# A minibinder against a repeat protein from Anaerostipes

The starting design was a 64-residue minibinder that laid two helices against a repeat protein from Anaerostipes, whose sequence here may represent a single domain.

Target sequence: MSFNPNGGDFTPKTQTVPGGKCAVEPKEPKRKSYIFEGWYYKDENGKEQKWDFETPVHADISLKAAWKKDAGEVNGTAQKENNKIKKKETGDYS

Starting binder: NPHLSAAQRRRNARLLRILFPIRSILNARLTRGHNAGLEGTRAYKRTRAMLYYTNERIDAIEAA

Folding the sequences together gives this model.
């Protein structure tokens, strides 16, 4: 099992996982202004799937880090302040 | 971006061919530093800043 950090700050070590055993979830890499969304692989149809580390490994798998831009640097500050105030209110945030 | 000229698209592709190897080199240095427990050193933090800048350049080109 290999790891592509996809812009992350370090590459986790390749794991040799005995067939039918689970891989150890590595320390997650960091990417400035991004939230780590997990390790992904392409299935036999080419569709991106999130790897679940409780899943037994039966083949060589290459995983790629998924990143979501942290738009909350600006909006999250305003949202965080509003959530603080709203803790005592019943308003709708939609 | 559908409004980029063909020349601009070719220049952007050339830039990415340069920037991706640079990112790979910086990642390899950070990986060695991480495995050696050197994340707290000034040299490690400087290398990480260079990676972040390289990522910002790549992101700007890919968003165009």
């Amino acid at each position: 099992m290999s790891f592509n950090p996809n812009g992350g700050d370090f590459t986790p070590k390749t794991q040799t996982v005995p067939g039918g055993k689970c891989a150890v979830e590595p320390k997650e890499p960091k990417r400035k202004s991004y939230i780590f969304e997990g390790w992904y692989y392409k299935d036999e149809n080419g569709k991106e799937q999130k790897w679940d580390f409780e899943t037994p490994v039966h083949a060589d798998i290459s995983l790629k880090a998924a990143w979501k831009k942290d738009a909350g640097e600006v909006n999250g500050t305003a949202q965080k302040e509003n959530n603080k105030i709203k803790k005592k209110e019943t308003g709708d945030y939609s | 971006n559908p409004h980029l000229s063909a020349a601009q698209r070719r220049r952007n592709a050339r830039l990415l061919r340069i920037l991706f190897p640079i990112r790979s080199i910086l990642n390899a240095r950070l990986t060695r530093g991480h495995n050696a427990g050197l994340e707290g050193t000034r040299a490690y933090k400087r290398t990480r800043a260079m990676l972040y800048y390289t990522n910002e350049r790549i992101d700007a080109i890919e968003a165009a």

Nothing was measured in the laboratory; all structures and binding effects were computational predictions.

The site consisted mostly of loops. The binder's first helix followed the target's Gly7 to Thr11 stretch and reached target Lys27. Its second helix met the same stretch, with binder Asn55 hydrogen-bonding to the backbone of target Gly7, and also touched target Arg31, Lys32 and Tyr34. In each round, a script made substitutions in the incumbent, the best design so far.

## The loop around target Asp9

Round 1 tested Leu51Gln in the second helix, where the leucine had rested against target Asp9. Carrying this substitution, the binder was predicted to bind far less readily. No reliable bound arrangement emerged. Glutamine is polar and flexible, so it may have been a poor replacement for leucine's compact, greasy surface.

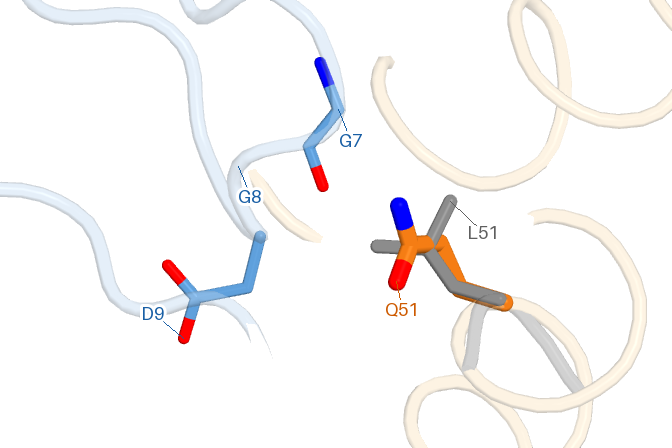
Leu51Gln laid onto the earlier pose near target Gly7, Gly8 and Asp9, with the old side chain gray, the new one orange and target residues blue. These views use one predicted model apiece and draw its polar contacts as dashes; some don't hold up in repeat predictions, and the text doesn't count them.

Round 2 introduced Asn27Tyr in the first helix. The asparagine had hydrogen-bonded to target Thr11 and the backbone of Gly8 while touching Phe10. The prediction: a much worse binder, with no trustworthy placement. A large ring probably could not reproduce the close polar fit of a small amide.

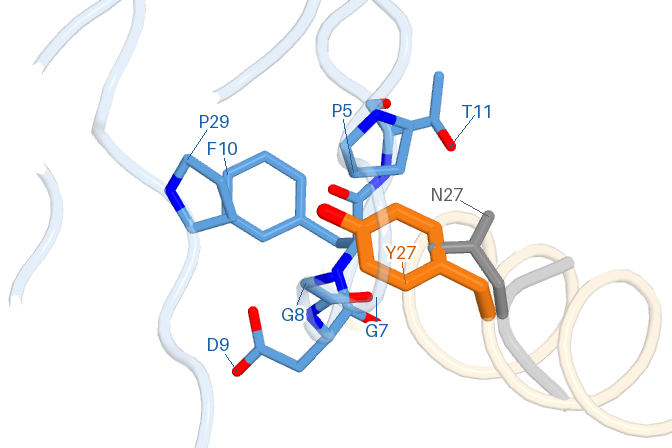
Asn27Tyr laid onto the earlier pose, with target Pro5 and Gly7 through Thr11.

## The patch at target Arg31 and Tyr34

Round 3 made Asp59Ala in the second helix, where the aspartate had formed a salt bridge with target Arg31 and a hydrogen bond with Tyr34. After this substitution, the binder was expected to hold on far more loosely than the incumbent, and its position became uncertain. Alanine's methyl group can supply neither interaction, which likely explained the loss.

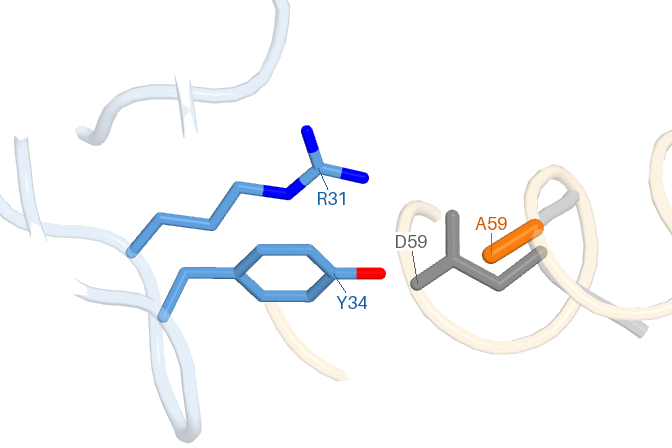
Asp59Ala laid onto the earlier pose beside target Arg31 and Tyr34.

Round 4 replaced the same partner of target Arg31 and Tyr34 through Asp59Ser. The binder bearing serine was modelled as sticking much worse than the incumbent, again without a dependable pose. Serine can hydrogen-bond but is short and neutral, so both results suggested a need for the carboxylate's charge or reach.

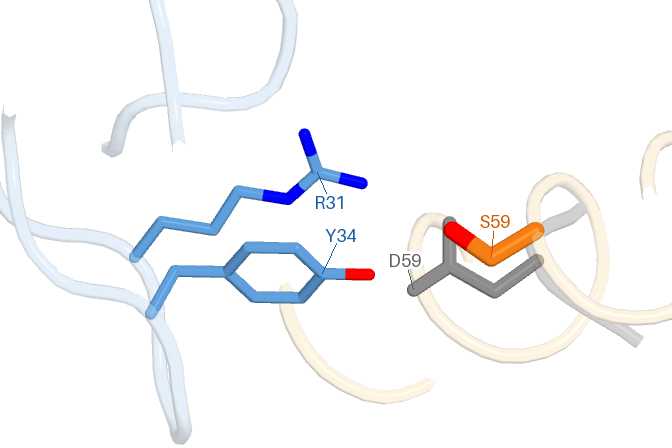
Asp59Ser laid onto the earlier pose beside target Arg31 and Tyr34.

## Along the two helices

Round 5 combined Arg23Tyr and Tyr52Phe. Binder Arg23, in the first helix, had touched target Gly7 and lain near the like charge of Arg31; Tyr52, in the second, had leaned on target Lys32. This variant's predicted engagement faded sharply, leaving no clear bound structure. The cost could have come from either substitution or both.

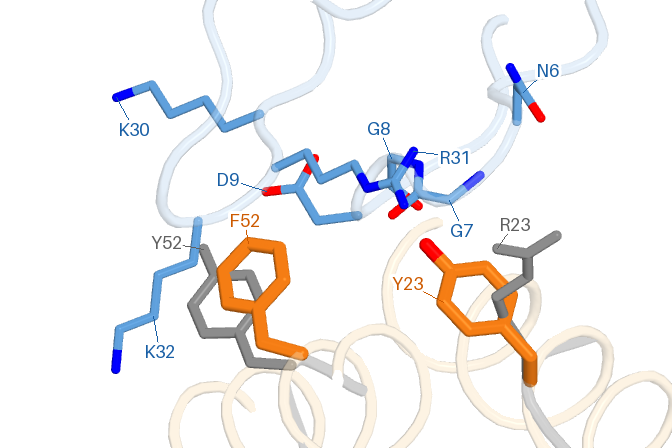
Arg23Tyr and Tyr52Phe laid onto the earlier pose, with target Asn6 through Asp9 and Lys30 through Lys32.

Round 6 evaluated Asn27Pro, replacing the binder's link to target Gly8, Phe10 and Thr11. It hurt computed binding severely, and the complex could not be modelled with confidence. Proline lacks the side-chain amide and tends to kink helices, so both bonding and shape may have suffered.

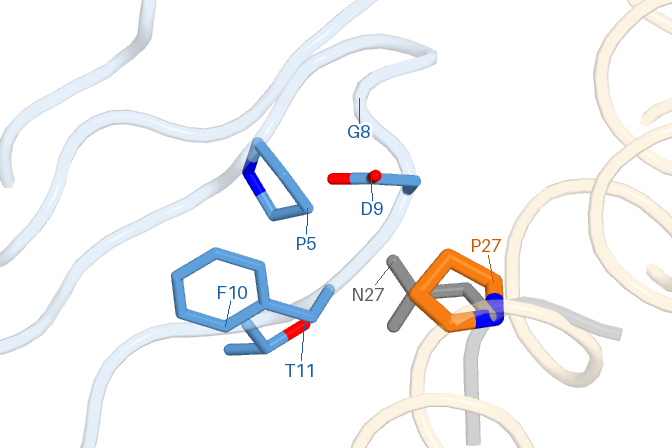
Asn27Pro laid onto the earlier pose near target Pro5 and Gly8 through Thr11.

Round 7 paired Arg23Trp with Leu30Lys in the first helix, where the old residues had touched target Gly7 and Asp9, respectively. So altered, the binder was predicted to bind far less readily and found no convincing position. A lysine near an aspartate might look attractive, but any benefit was hidden in a pair whose effects could not be separated.

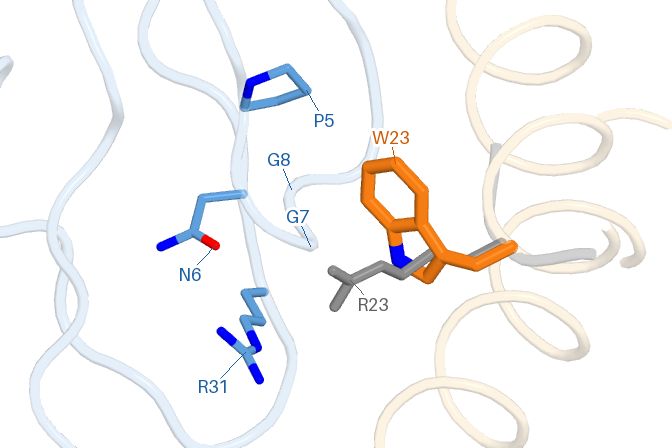
Arg23Trp laid onto the earlier pose near target Pro5 through Gly8 and Arg31.

Round 8 tried Leu30Phe alone, changing a side chain that had sat against target Asp9. The computed result: a much worse binder, whose placement was unreliable. Phenylalanine kept the hydrophobic character, so its size or flat shape was the likelier problem.

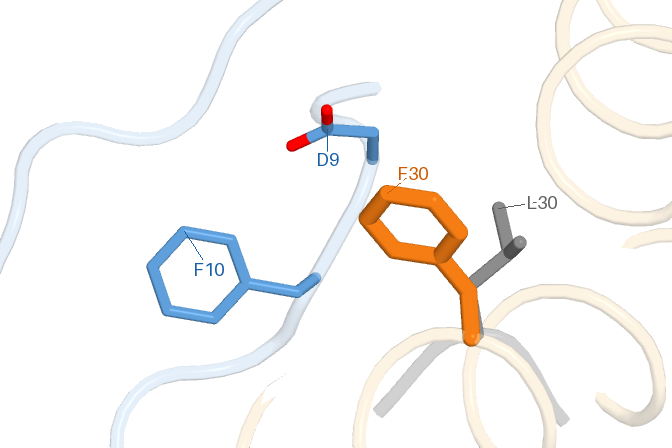
Leu30Phe with target Asp9 and Phe10.

Round 9 made Pro21Arg in the first helix, at a position without lasting target contact. Afterward, the binder was expected to hold on more tightly than the incumbent, and this variant took its place. The arginine made no consistent contact either, so the interface did not explain the gain. Removing a proline may have steadied the helix carrying binder Arg23 and Asn27.

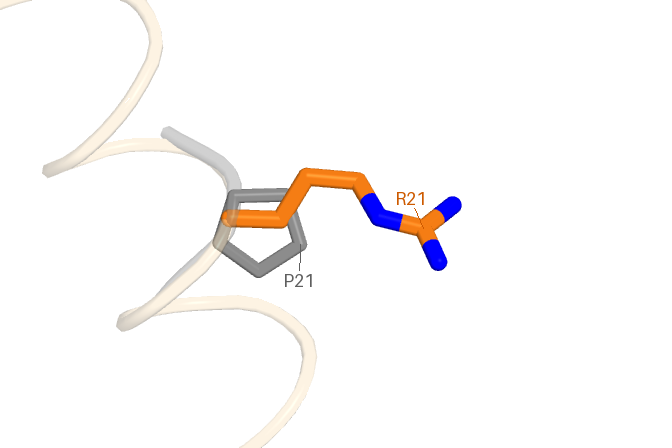
Pro21Arg, with no target residue close enough to be drawn.

## Facing the target's Gly7 to Thr11 stretch

Round 10 applied Leu51Phe to the new incumbent, replacing the leucine that lay against target Asp9. The binder bearing it was predicted to stick worse than the incumbent. The ring touched target Gly7, Gly8 and Asp9, the pose shifted, and binder Glu56 gained a salt bridge with target Lys32. Added contacts thus did not guarantee improvement; the larger ring may have pushed the binder into a poorer fit.

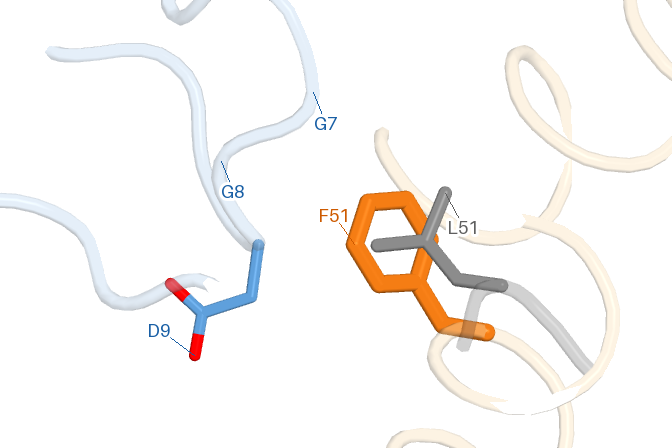
Leu51Phe against target Gly7, Gly8 and Asp9.

Round 11 shortened that same neighbor of target Asp9 with Leu51Ala. The variant's modelled engagement fell steeply, and no credible pose remained. Alanine was probably too small to fill the space between helix and loop.

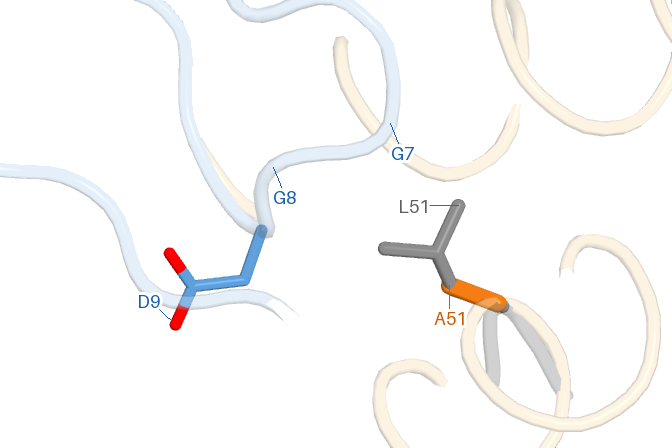
Leu51Ala laid onto the earlier pose near target Gly7, Gly8 and Asp9.

Round 12 evaluated Arg23Glu, reversing the charge of a residue that had touched target Gly7 and sat near target Arg31. It hurt predicted binding. In a shifted pose, the glutamate only grazed target Gly7 and Gly8 and formed no salt bridge with Arg31. Arginine's long reach to the loop apparently mattered more than relieving the charge repulsion.

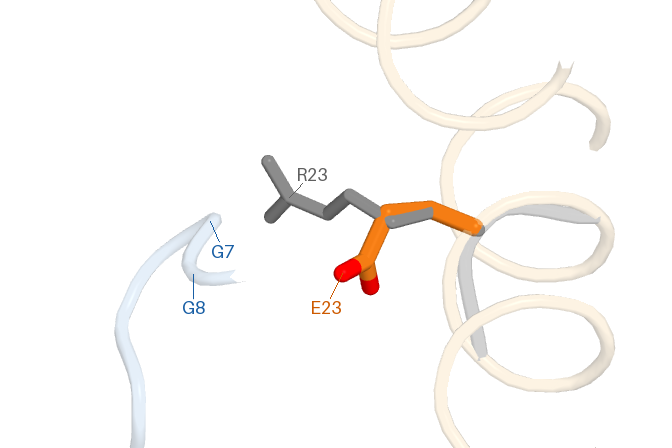
Arg23Glu near target Gly7 and Gly8, with the old binder laid onto the new pose.

Round 13 tested Leu51Ile, exchanging the leucine against target Asp9 for its isomer. With isoleucine, the binder was computed to bind far less readily and could not be placed reliably. Isoleucine branches closer to the backbone. Together with glutamine, phenylalanine and alanine, it suggested that this position needed leucine's particular shape as well as its hydrophobicity.

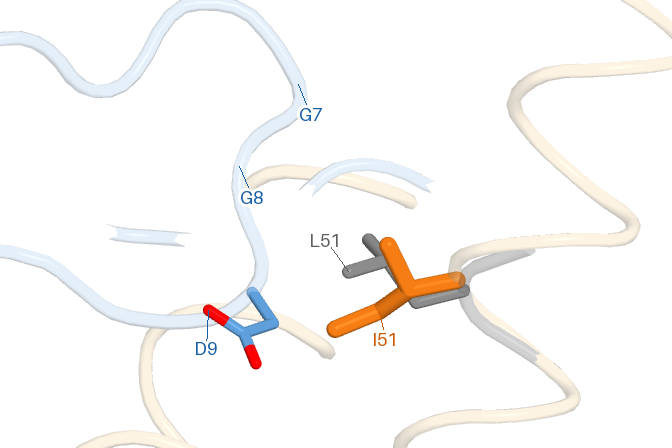
Leu51Ile laid onto the earlier pose near target Gly7, Gly8 and Asp9.

Round 14 joined Asn27Gln to His34Met in the first helix. The asparagine had engaged target Gly8, Phe10 and Thr11, and the histidine had touched target Phe10 and Lys27. The forecast: a far worse binder, lacking a well-defined pose. A longer amide might have misplaced the hydrogen bonds, but losing the histidine ring could equally have been responsible.

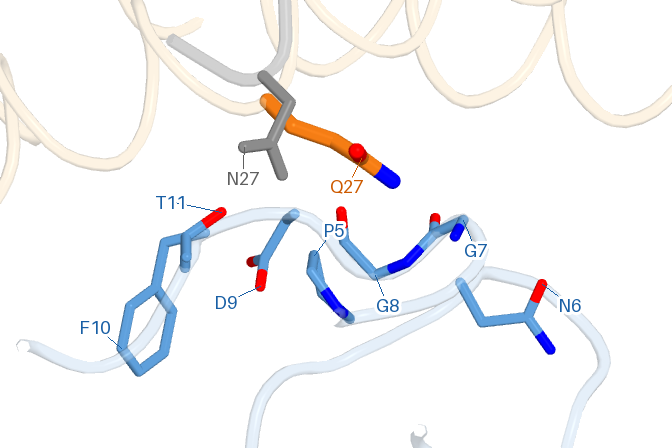
Asn27Gln laid onto the earlier pose, with target Pro5 through Thr11.

Round 15 made Asn27His alone, again replacing the contact with target Gly8, Phe10 and Thr11. After the change, the binder was expected to hold on more loosely than the incumbent. Histidine touched target Pro5, Phe10 and Thr11 and hydrogen-bonded to Thr11, including its backbone. However, the bond to Gly8 disappeared, the pose moved, and binder Arg23 lost target Gly7. The polar ring seemed to imitate asparagine only in part.

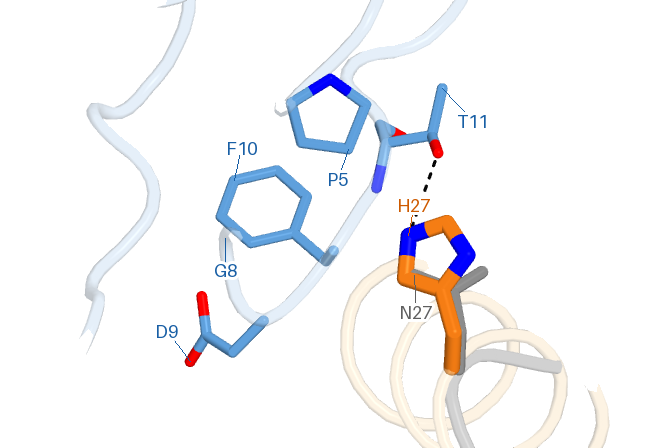
Asn27His near target Pro5 and Gly8 through Thr11, with the old binder laid onto the new pose.

Round 16 combined Arg23Tyr and Asn27Phe, replacing the binder's contact with target Gly7 and its hydrogen bonds to Gly8 and Thr11. The binder bearing both was predicted to stick far worse than the incumbent, with no secure placement. Neither could be blamed alone, although phenylalanine's inability to make those bonds fitted the earlier results at binder position 27.

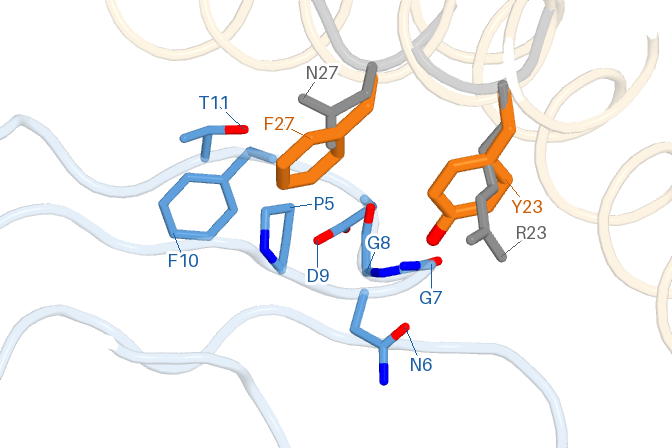
Asn27Phe and Arg23Tyr laid onto the earlier pose, with target Pro5 through Thr11.

Round 17 introduced Thr31Glu in the first helix, where the threonine had nestled against target Thr11 and hydrogen-bonded to its backbone. The variant's computed engagement weakened greatly, and its pose was left unresolved. A long, charged side chain probably could not replace a short hydroxyl so close to the target's main chain.

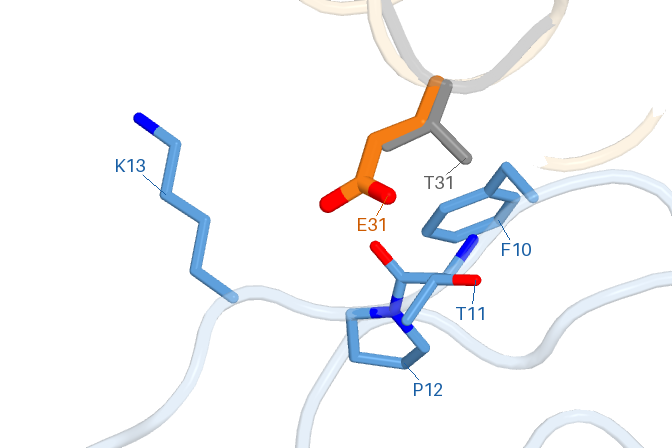
Thr31Glu laid onto the earlier pose near target Phe10 through Lys13.

## The second helix and target Lys30 to Lys32

Round 18 evaluated Tyr52Asp, at the position that had leaned on target Lys32. It helped predicted binding greatly, and the variant became the incumbent, retaining Pro21Arg. The aspartate still touched Lys32, though without a modelled salt bridge. As the pose shifted, binder Asn27 gained a hydrogen bond to the backbone of target Asp9, and binder Thr31 took over its contact with target Phe10. A small acidic residue plausibly suited this basic stretch and let the helices settle differently.

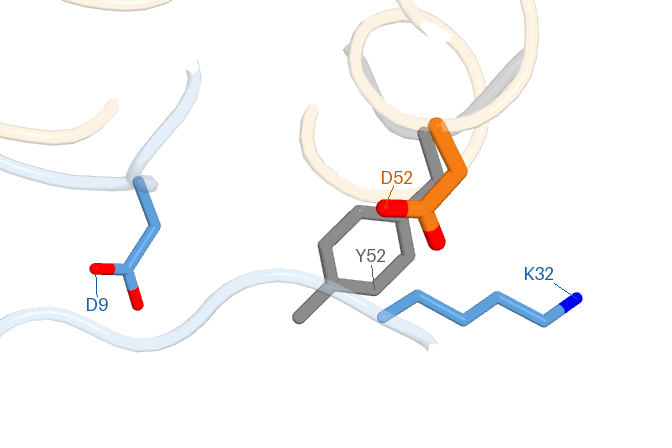
Tyr52Asp with target Asp9 and Lys32.

Round 19 paired Lys45Glu with Arg48Phe in the second helix. In the incumbent, Lys45 had no persistent target contact, while Arg48 touched target Asp9 and formed a salt bridge with it. Given both substitutions, the binder was predicted to bind more readily, and both were kept.

Glu45 likewise made no regular contact, but Phe48 lay against target Asp9, Lys30, Arg31 and Lys32. The pose shifted: binder Tyr44 hydrogen-bonded to target Asp9, and binder Glu39, in a loop, formed a salt bridge with target Lys27 while nearing the like charge of Asp9. Binder Asn27 lost its bond to target Gly8. Broader packing and reduced positive charge may both have helped, but neither substitution was tested alone.

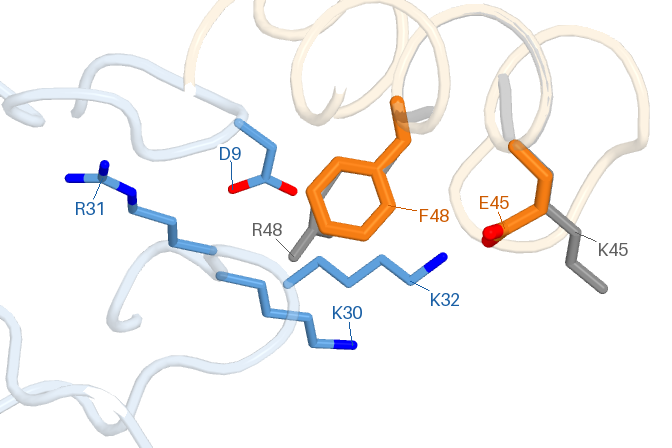
Arg48Phe and Lys45Glu with target Asp9 and Lys30 through Lys32, the old binder laid onto the new pose.

## What the target wanted from a binder

The best design overall carried Pro21Arg, Lys45Glu, Arg48Phe and Tyr52Asp. It was predicted to bind far better than the starting design, with a confidently modelled interface.

Final binder: NPHLSAAQRRRNARLLRILFRIRSILNARLTRGHNAGLEGTRAYERTFAMLDYTNERIDAIEAA

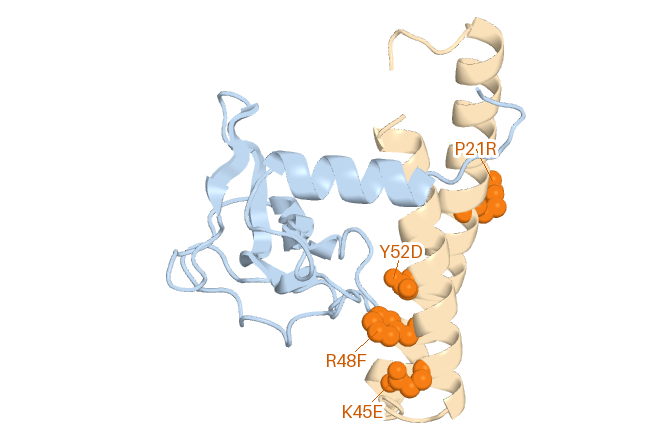
The whole final complex, with the target pale blue, the binder pale orange and the side chains that differ from the start as orange spheres.

Along the target's Gly7 to Thr11 loop, the predictions favored a close fit. Small polar residues, binder Asn27 and Thr31, hydrogen-bonded to the loop, while Leu30 and Leu51 rested against target Asp9 and the long Arg23 reached target Gly7. Binder His34, Glu39, Tyr44 and Asn55 added contacts but were never changed individually.

Facing the target's basic Lys30 to Lys32 stretch, the predictions favored aspartates at binder positions 52 and 59, the latter pairing with target Arg31 and Tyr34. Phe48 with Glu45 was favored as a pair, and arginine was preferred to proline at binder position 21, away from the contact surface.

The predictions argued against removing the carboxylate at binder position 59, putting glutamate at 23 or 31, and placing rings at 27, 30 or 51. At position 51, even a smaller, polar or differently branched replacement for leucine was best avoided.